Target, a YtkA-like domain-containing protein: MTAIHLMPRAGLACLALALFFTNAYAAATDYRFELVEPEIAEGPEAIVAVRLIDERTKEPPVSGAIIFATRLDMAPEGMEAMTTAVEAMPSTEPGVYRFRTDLGMEGGWRFKLAAKLQREAETVQGELLLKAIP

Starting design, an 82-residue minibinder: MSKEEIKKYRKYIIKWARGFVREGKKGVEVLGSEELEEELKELKKLYKKYEKPGLSEEDFNKIDEEFMKASKKLREKIFELA

Here is the predicted structure of the unmutated complex.
Amino acid sequence: MTAIHLMPRAGLACLALALFFTNAYAAATDYRFELVEPEIAEGPEAIVAVRLIDERTKEPPVSGAIIFATRLDMAPEGMEAMTTAVEAMPSTEPGVYRFRTDLGMEGGWRFKLAAKLQREAETVQGELLLKAIP
Amino acid sequence: MSKEEIKKYRKYIIKWARGFVREGKKGVEVLGSEELEEELKELKKLYKKYEKPGLSEEDFNKIDEEFMKASKKLREKIFELA
């Protein structure tokens, strides 16, 4: 009588454990910024707006963040030294943060921002790509 | 450029410079660093230079260059500490 060798099930258990550890790392990346409109008409009074999203709940967009640093440059066009002004605007839409900018050239712009959430010890940073169009 | 166009351009530049100072102040308040406070003080000094009467184009451009350099430096430090 030939003994049946059962293939070890350790491989399936290892796969289950691999999936388990993935969930343990989600907390530090629970927030992201997203552009309200990724294509914006170029000009000296362009409006850039972002939403702050809690990835665990998805909605509503997170209100009450203090945006304390911004940078808008043309790094996507290889011109990182080409920067422009960013001025925070009052907003009446919870979870939407608006900025008046000078998008003086057509092309790709990188928008960097940092925010402080009232309930978080650490800051939240974002790096978004937008396109200035004619 | 006409003198009128120069005046409009300068007002535009000064408007944006004020915005940079306001943002820098907010970042310093959030982070609470003595180094950042000193850099903000220097940026505010440069901002006041735009208010001098009778600036030649050369003097205005030099002030603007110094201000933009200082504002960039402050903003970069704020992102590093954030």

The site on the target combines strand residues (I66 to R71, K112 to A114, K116, T123 and Q125) with loop residues (E45, T83 to E87 and D102). The binder meets it mainly through helices 1 and 3. Every structure and outcome here comes from computation, with nothing measured in a laboratory. Each mutant makes one swap in the running best, which is initially the starting design.

## Mutant 1: F79→L

Q: Binder F79, in helix 3, rests against target A69 to R71 and K112 to A114. Does F79→L make a better, worse or equivalent binder?

A: A far worse one, by prediction. No reliable bound arrangement emerges. Leucine is still hydrophobic, but probably cannot cover the surface that the flat aromatic ring spans.

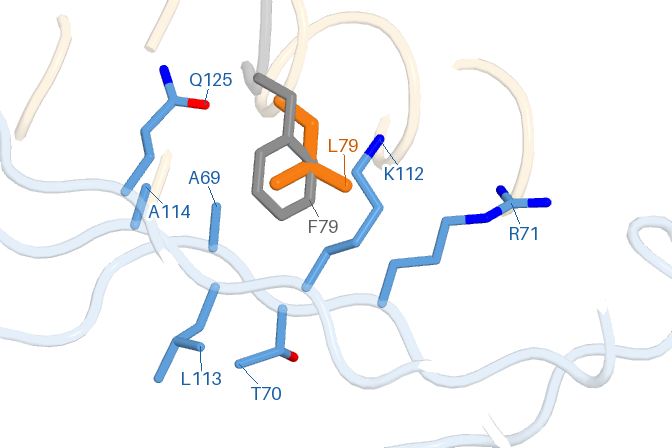
F79→L, with the old side chain gray, the new one orange, and target residues including A69, R71 and K112 blue. Each close-up shows one of several predicted models, with close polar atoms joined by dashes; the text counts only contacts that most of the models share.

## Mutant 2: G27→I

Q: Binder G27, in helix 1, just grazes target F68. With G27→I, would the complex be more or less stable?

A: Much less stable, the prediction says, and the binder cannot be placed with confidence. A branched side chain probably intrudes where glycine lets the helix approach the target strand.

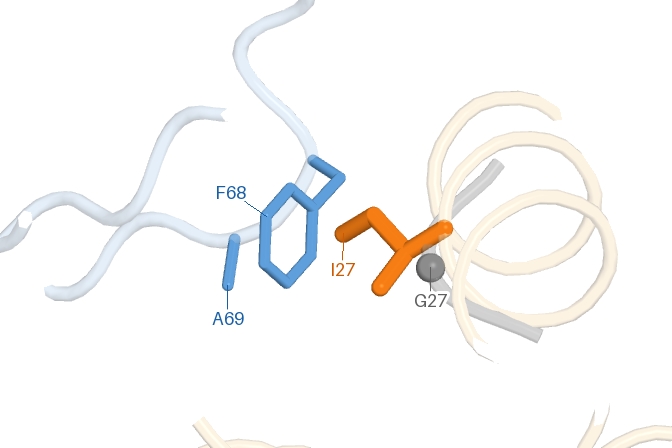
G27→I laid onto the earlier design's pose, beside target F68 and A69.

## Mutant 3: E23→Q

Q: Binder E23, in helix 1, touches target A69 and T70, hydrogen bonding to the latter's side chain and backbone. Imagine changing only E23→Q. How would affinity compare?

A: Predicted affinity is roughly unchanged, and E23 stays. Q23 keeps just the bond to the side chain of target T70. Glutamine has similar reach without the charge, so hydrogen bonding may matter more than charge here.

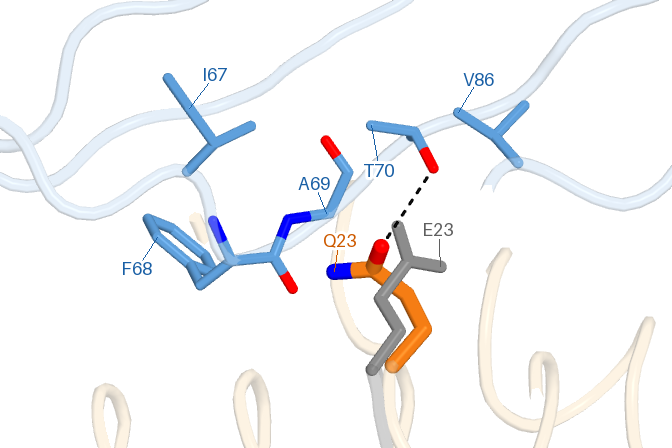
E23→Q near target A69, T70 and V86.

## Mutant 4: K26→E

Q: Binder K26, in helix 1, lies against target I66 and F68. Does K26→E reduce affinity, raise it or leave it steady?

A: Computed affinity decreases. E26 touches target F68 but not I66. Elsewhere, binder K15 loses its salt bridge to target E45, while the backbone of binder A82 gains a hydrogen bond to target T123. Lysine's longer hydrocarbon stem may suit this hydrophobic patch better.

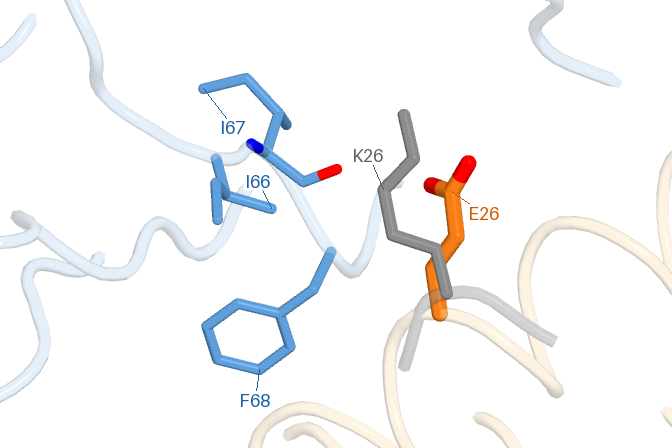
K26→E beside target I66, I67 and F68.

## Mutant 5: A82→T

Q: Binder A82, at the chain's end, sits against target F68. Is the effect of A82→T on affinity positive, negative or null?

A: Negative, as modelled. T82 keeps target F68 and adds T123 and Q125, and binder E23 also reaches F68. However, binder Y12 loses its hydrogen bond to target D102, and binder K15 its salt bridge to target E45. These distant losses may outweigh the added packing, though the cause is unclear.

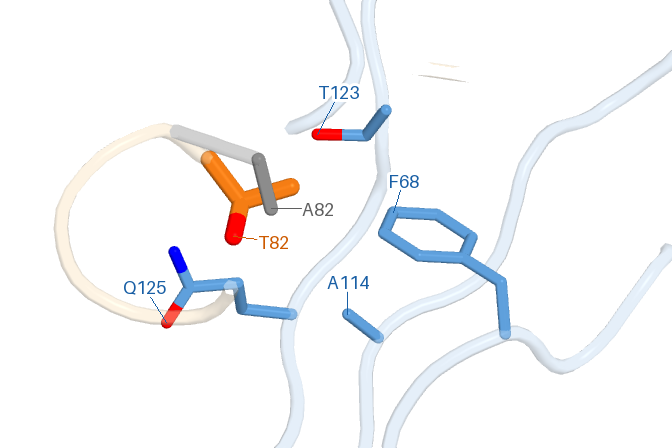
A82→T among target F68, T123 and Q125.

## Mutant 6: F79→D

Q: The ring of binder F79 spans target A69 to R71 and K112 to A114. In brief, what is the expected effect of F79→D?

A: It is expected to diminish binding greatly, and no convincing complex appears. Aspartate probably leaves the ring's space unfilled while putting a charge where shedding water is costly.

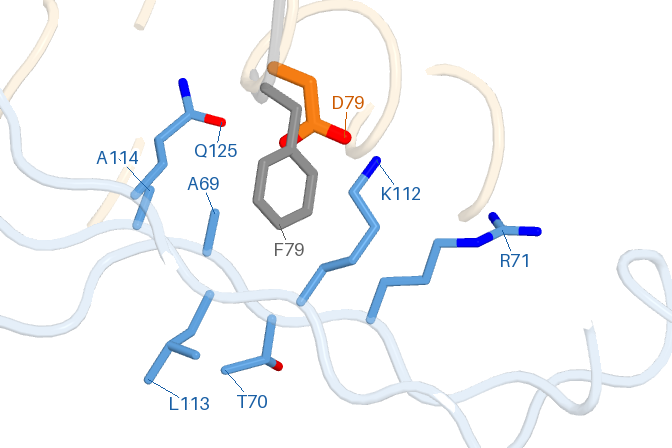
F79→D overlaid on the earlier design's pose, near target A69, R71 and A114.

## Mutant 7: K72→D

Q: Binder K72, in helix 3, only brushes target R71. How would you rate K72→D: better, worse or equivalent?

A: Far better in the prediction, and this mutant becomes the running best. D72 forms a salt bridge with target R71. Binder A82 also gains contact with target Q125, although binder K15 loses its bridge to target E45. The likely reason for the gain is that a positive charge near the arginine gives way to a negative partner.

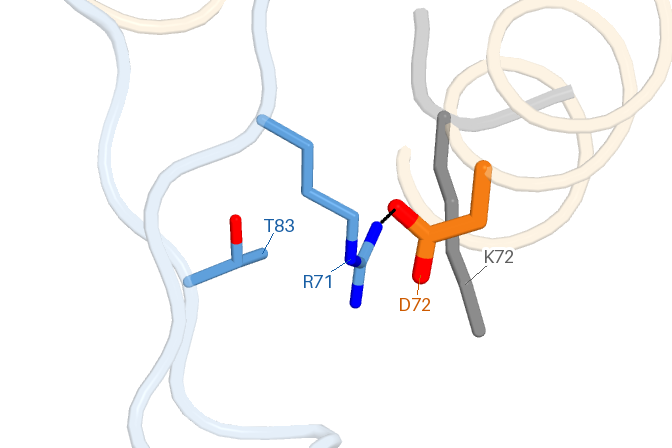
K72→D with target R71 and T83.

## Mutant 8: F79→L

Q: With D72 in place, binder F79 retains its packing on both target strands, and its backbone hydrogen bonds to target Q125. Would F79→L now make the complex more or less stable?

A: The modelled complex is much less stable. L79 touches target A69, K112 and L113, but loses T70, R71, A114 and the bond to Q125. Binder R75 stops packing against target R71, while binder W16 gains target V86, E87 and R100. The salt bridge apparently cannot compensate for the missing ring.

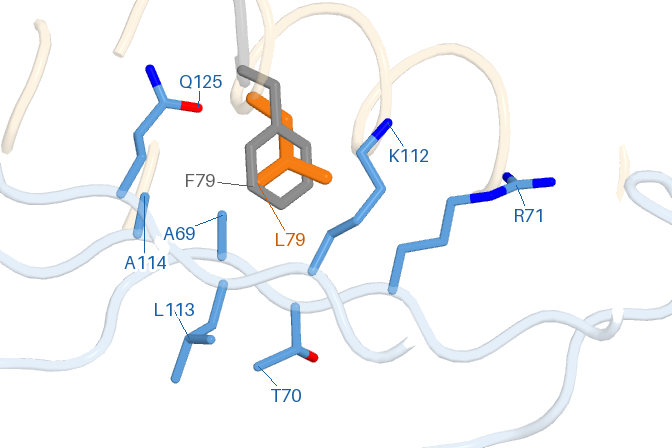
F79→L among target A69 to R71 and K112 to A114.

## Mutant 9: R75→V

Q: Binder R75, in helix 3, lies against target R71 despite their like charges, and hydrogen bonds to target T83. How would a version differing only by R75→V compare?

A: Its predicted affinity is far lower. V75 still touches target R71 but loses the hydrogen bond. New links from binder R22 to target E87 and from binder A82 to target T123 do not rescue it. Valine removes the repulsion, but its lack of a polar group and its poor fit to helices may cost more.

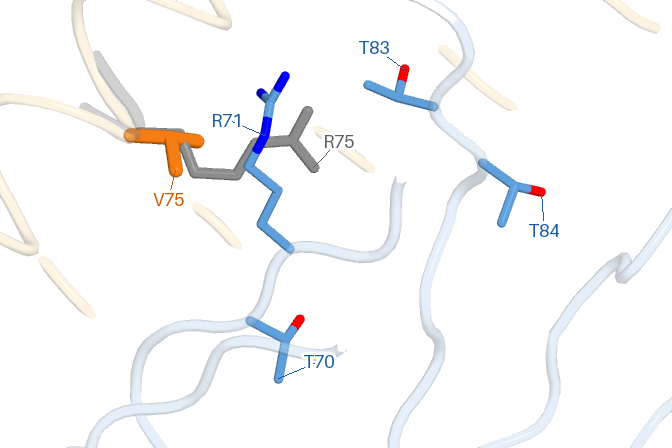
R75→V near target T70, R71 and T83.

## Mutant 10: G27→I

Q: Binder G27 now shares a backbone-to-backbone hydrogen bond with target F68. Does affinity fall, rise or hold with G27→I?

A: It is predicted to fall sharply, with no dependable placement of the binder. Such a bond needs the two chains close together, which isoleucine's bulk probably prevents.

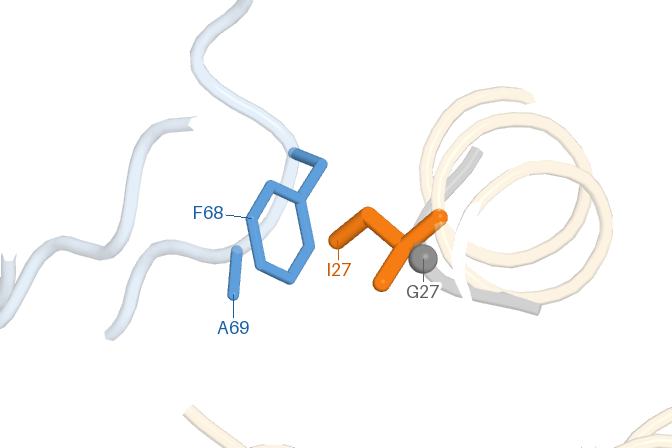
G27→I superimposed on the earlier design's pose, next to target F68 and A69.

## Mutant 11: G27→W

Q: At that same backbone contact between binder G27 and target F68, is the effect of G27→W positive, negative or null?

A: Strongly negative for computed affinity, and the bound arrangement is uncertain. Tryptophan could in principle stack with target F68, but there seems to be no room for it, as with isoleucine.

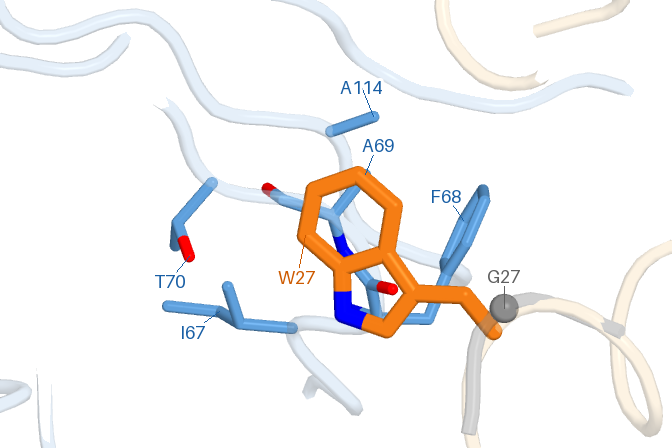
G27→W laid onto the earlier design's pose, near target I67 to T70 and A114.

## Mutant 12: R75→N

Q: Binder R75 still bonds to target T83 and presses against the like-charged target R71. What should we expect from R75→N?

A: It is expected to enhance binding, and N75 joins D72 in the running best. N75 keeps contact with target R71 and hydrogen bonds to the backbone of target T70. Binder E23 gains contact with target A85, while binder V30 loses target K116. Both valine and asparagine remove the charge, so asparagine's advantage probably lies in also offering a hydrogen bond.

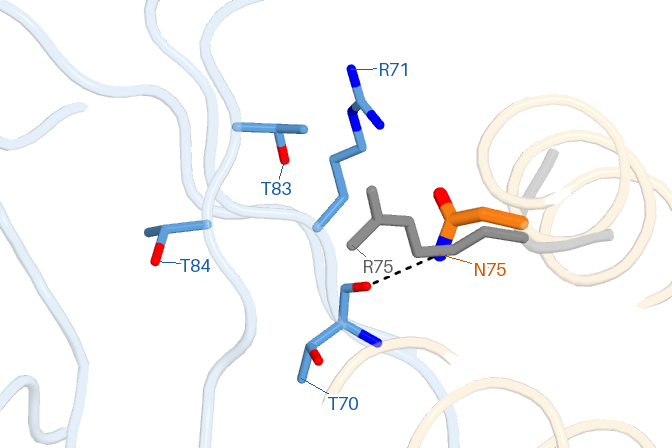
R75→N beside target T70, R71 and T83.

## Mutant 13: L31→P

Q: Binder L31, in helix 1, leans on target F68. Is the binder better, worse or equivalent with L31→P?

A: It is predicted to be far worse, and yields no trustworthy complex. Proline lacks the backbone NH that a helix uses for hydrogen bonding, so it may distort helix 1 as well as removing leucine's packing.

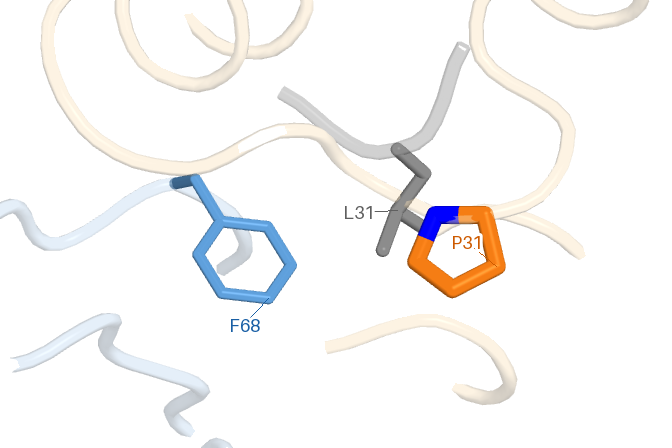
L31→P overlaid on the earlier design's pose, beside target F68.

## Mutant 14: R22→P

Q: In the running best, binder R22 in helix 1 makes only glancing contact with target V86 and E87. If R22→P went in, would the complex be more or less stable?

A: Much less stable, as computed, with no clear docking arrangement. Since the arginine touches so little, the likelier cause is disruption of the helix that presents binder F20, E23 and G27.

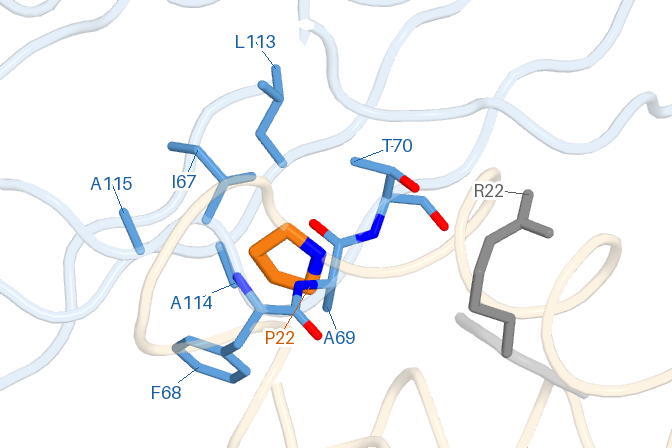
R22→P laid onto the earlier design's pose, with target I67 to T70 and L113 to A115.

## Mutant 15: V30→D

Q: Binder V30, in helix 1, sits against target F68. Picture the running best with only V30→D changed. How does its affinity compare?

A: Modelled affinity is far lower. D30 still touches target F68, and its backbone hydrogen bonds to target K116. However, binder I78 loses target F68, and binder N75 and F79 both lose target R71. A charge beside the aromatic ring plausibly unsettles the packing that the two helices share.

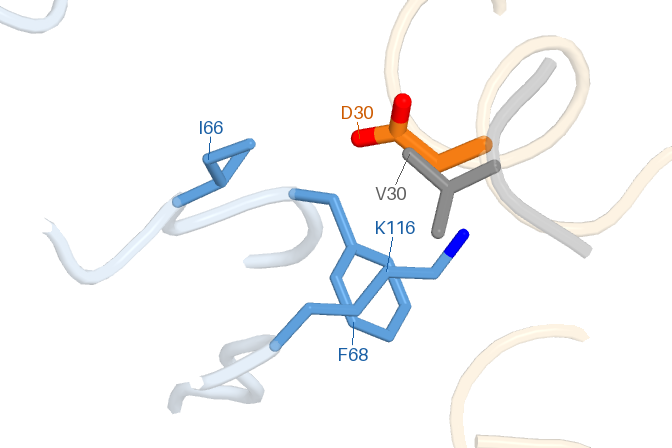
V30→D near target I66, F68 and K116.

## Mutant 16: F79→Q

Q: Binder F79 continues to cover target A69 to R71 and K112 to A114, with its backbone bonded to target Q125. Does F79→Q lower, raise or preserve affinity?

A: Predicted affinity drops steeply, and the binder finds no credible position. Glutamine is uncharged and longer than aspartate, yet it too fares badly. Together with leucine, these swaps suggest a need for both size and aromatic shape.

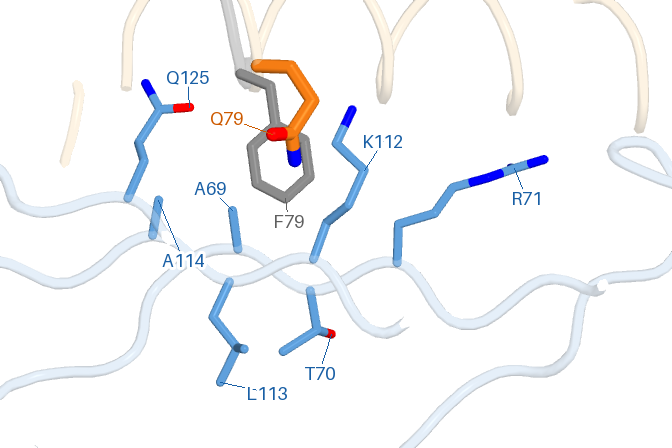
F79→Q superimposed on the earlier design's pose, among target A69 to R71 and K112 to A114.

## Mutant 17: E23→Q

Q: Binder E23 now touches target A85 and hydrogen bonds to target T70 and the backbone of target V86. In this setting, is the effect of E23→Q positive, negative or null?

A: About null, by prediction, so E23 stays. Q23 bonds to both the side chain and backbone of target T70 but leaves the loop, and binder N75 and F79 lose their packing on target R71. The contacts do not fully explain the tie, though the retained link to T70 may help.

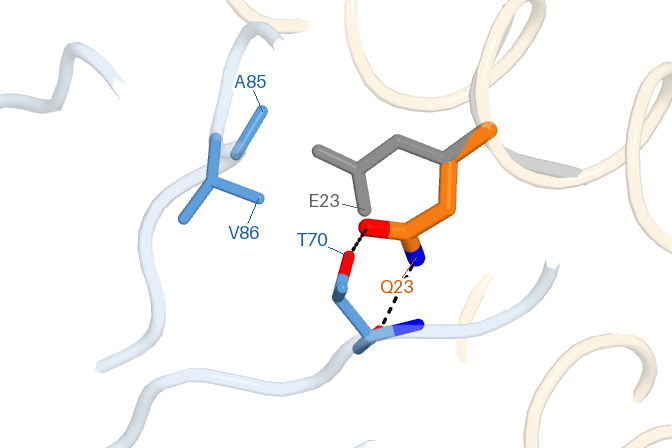
E23→Q with target T70, A85 and V86.

## Mutant 18: W16→Q

Q: Binder W16, in helix 1, rests against target D102 in the running best. In short, what is the expected effect of W16→Q?

A: It is expected to enhance binding, and the swap is kept. Q16 gives up target D102 and hydrogen bonds to target T84 and the backbone of target A85. A flexible amide probably suits these polar loop groups better than a bulky ring does.

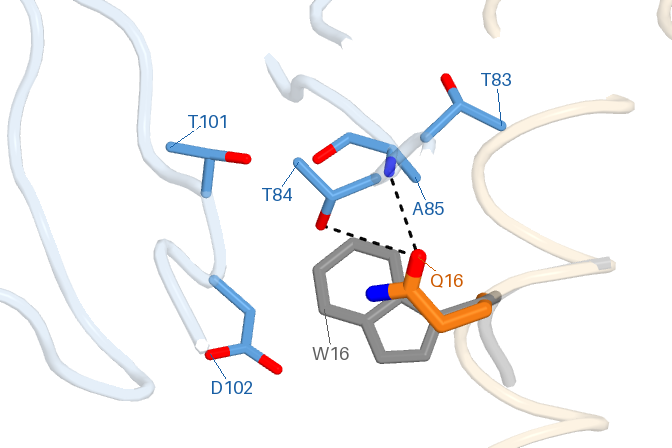
W16→Q near target T84, A85 and D102.

## What this target wants

The best design overall carries K72→D, R75→N and W16→Q. It is predicted to bind far better than the starting design, and its interface is modelled with confidence.

Its sequence: MSKEEIKKYRKYIIKQARGFVREGKKGVEVLGSEELEEELKELKKLYKKYEKPGLSEEDFNKIDEEFMKASDKLNEKIFELA

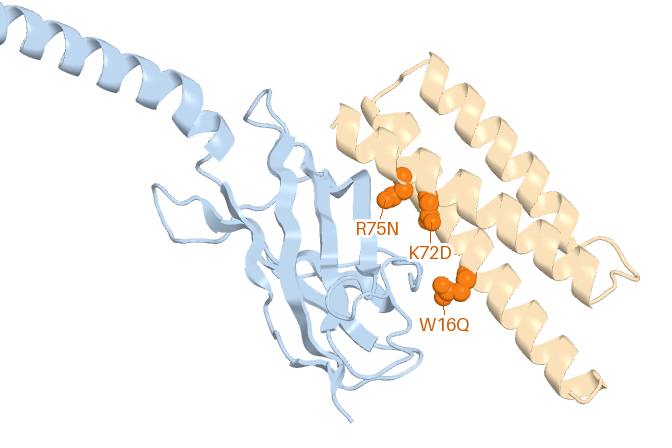
The whole final complex, with the target pale blue, the binder pale orange and the side chains that differ from the start as orange spheres.

The predictions favor a closely fitted hydrophobic center. Binder F79 spans two target strands, and its ring is preferred to leucine, aspartate and glutamine. Binder V30, L31, I78, A82 and K26 surround target F68, while glycine at binder position 27 appears to let the backbones meet.

Around that center, they favor matched polar groups. Target R71 is best served by an acid at binder position 72 and a neutral hydrogen-bonding side chain at 75. Glutamine at binder position 16 suits target T84 and A85, and either glutamate or glutamine at binder position 23 can engage target T70. Binder Y12, F20 and R22 add contacts with the target's loops, although Y12 and F20 are never varied.

The predictions argue against bulk at binder position 27, acids at 26 or 30, valine at 75, threonine at 82, and proline at 22 or 31 in helix 1. They also suggest judging each swap across the whole interface, since a new local contact can come with losses elsewhere.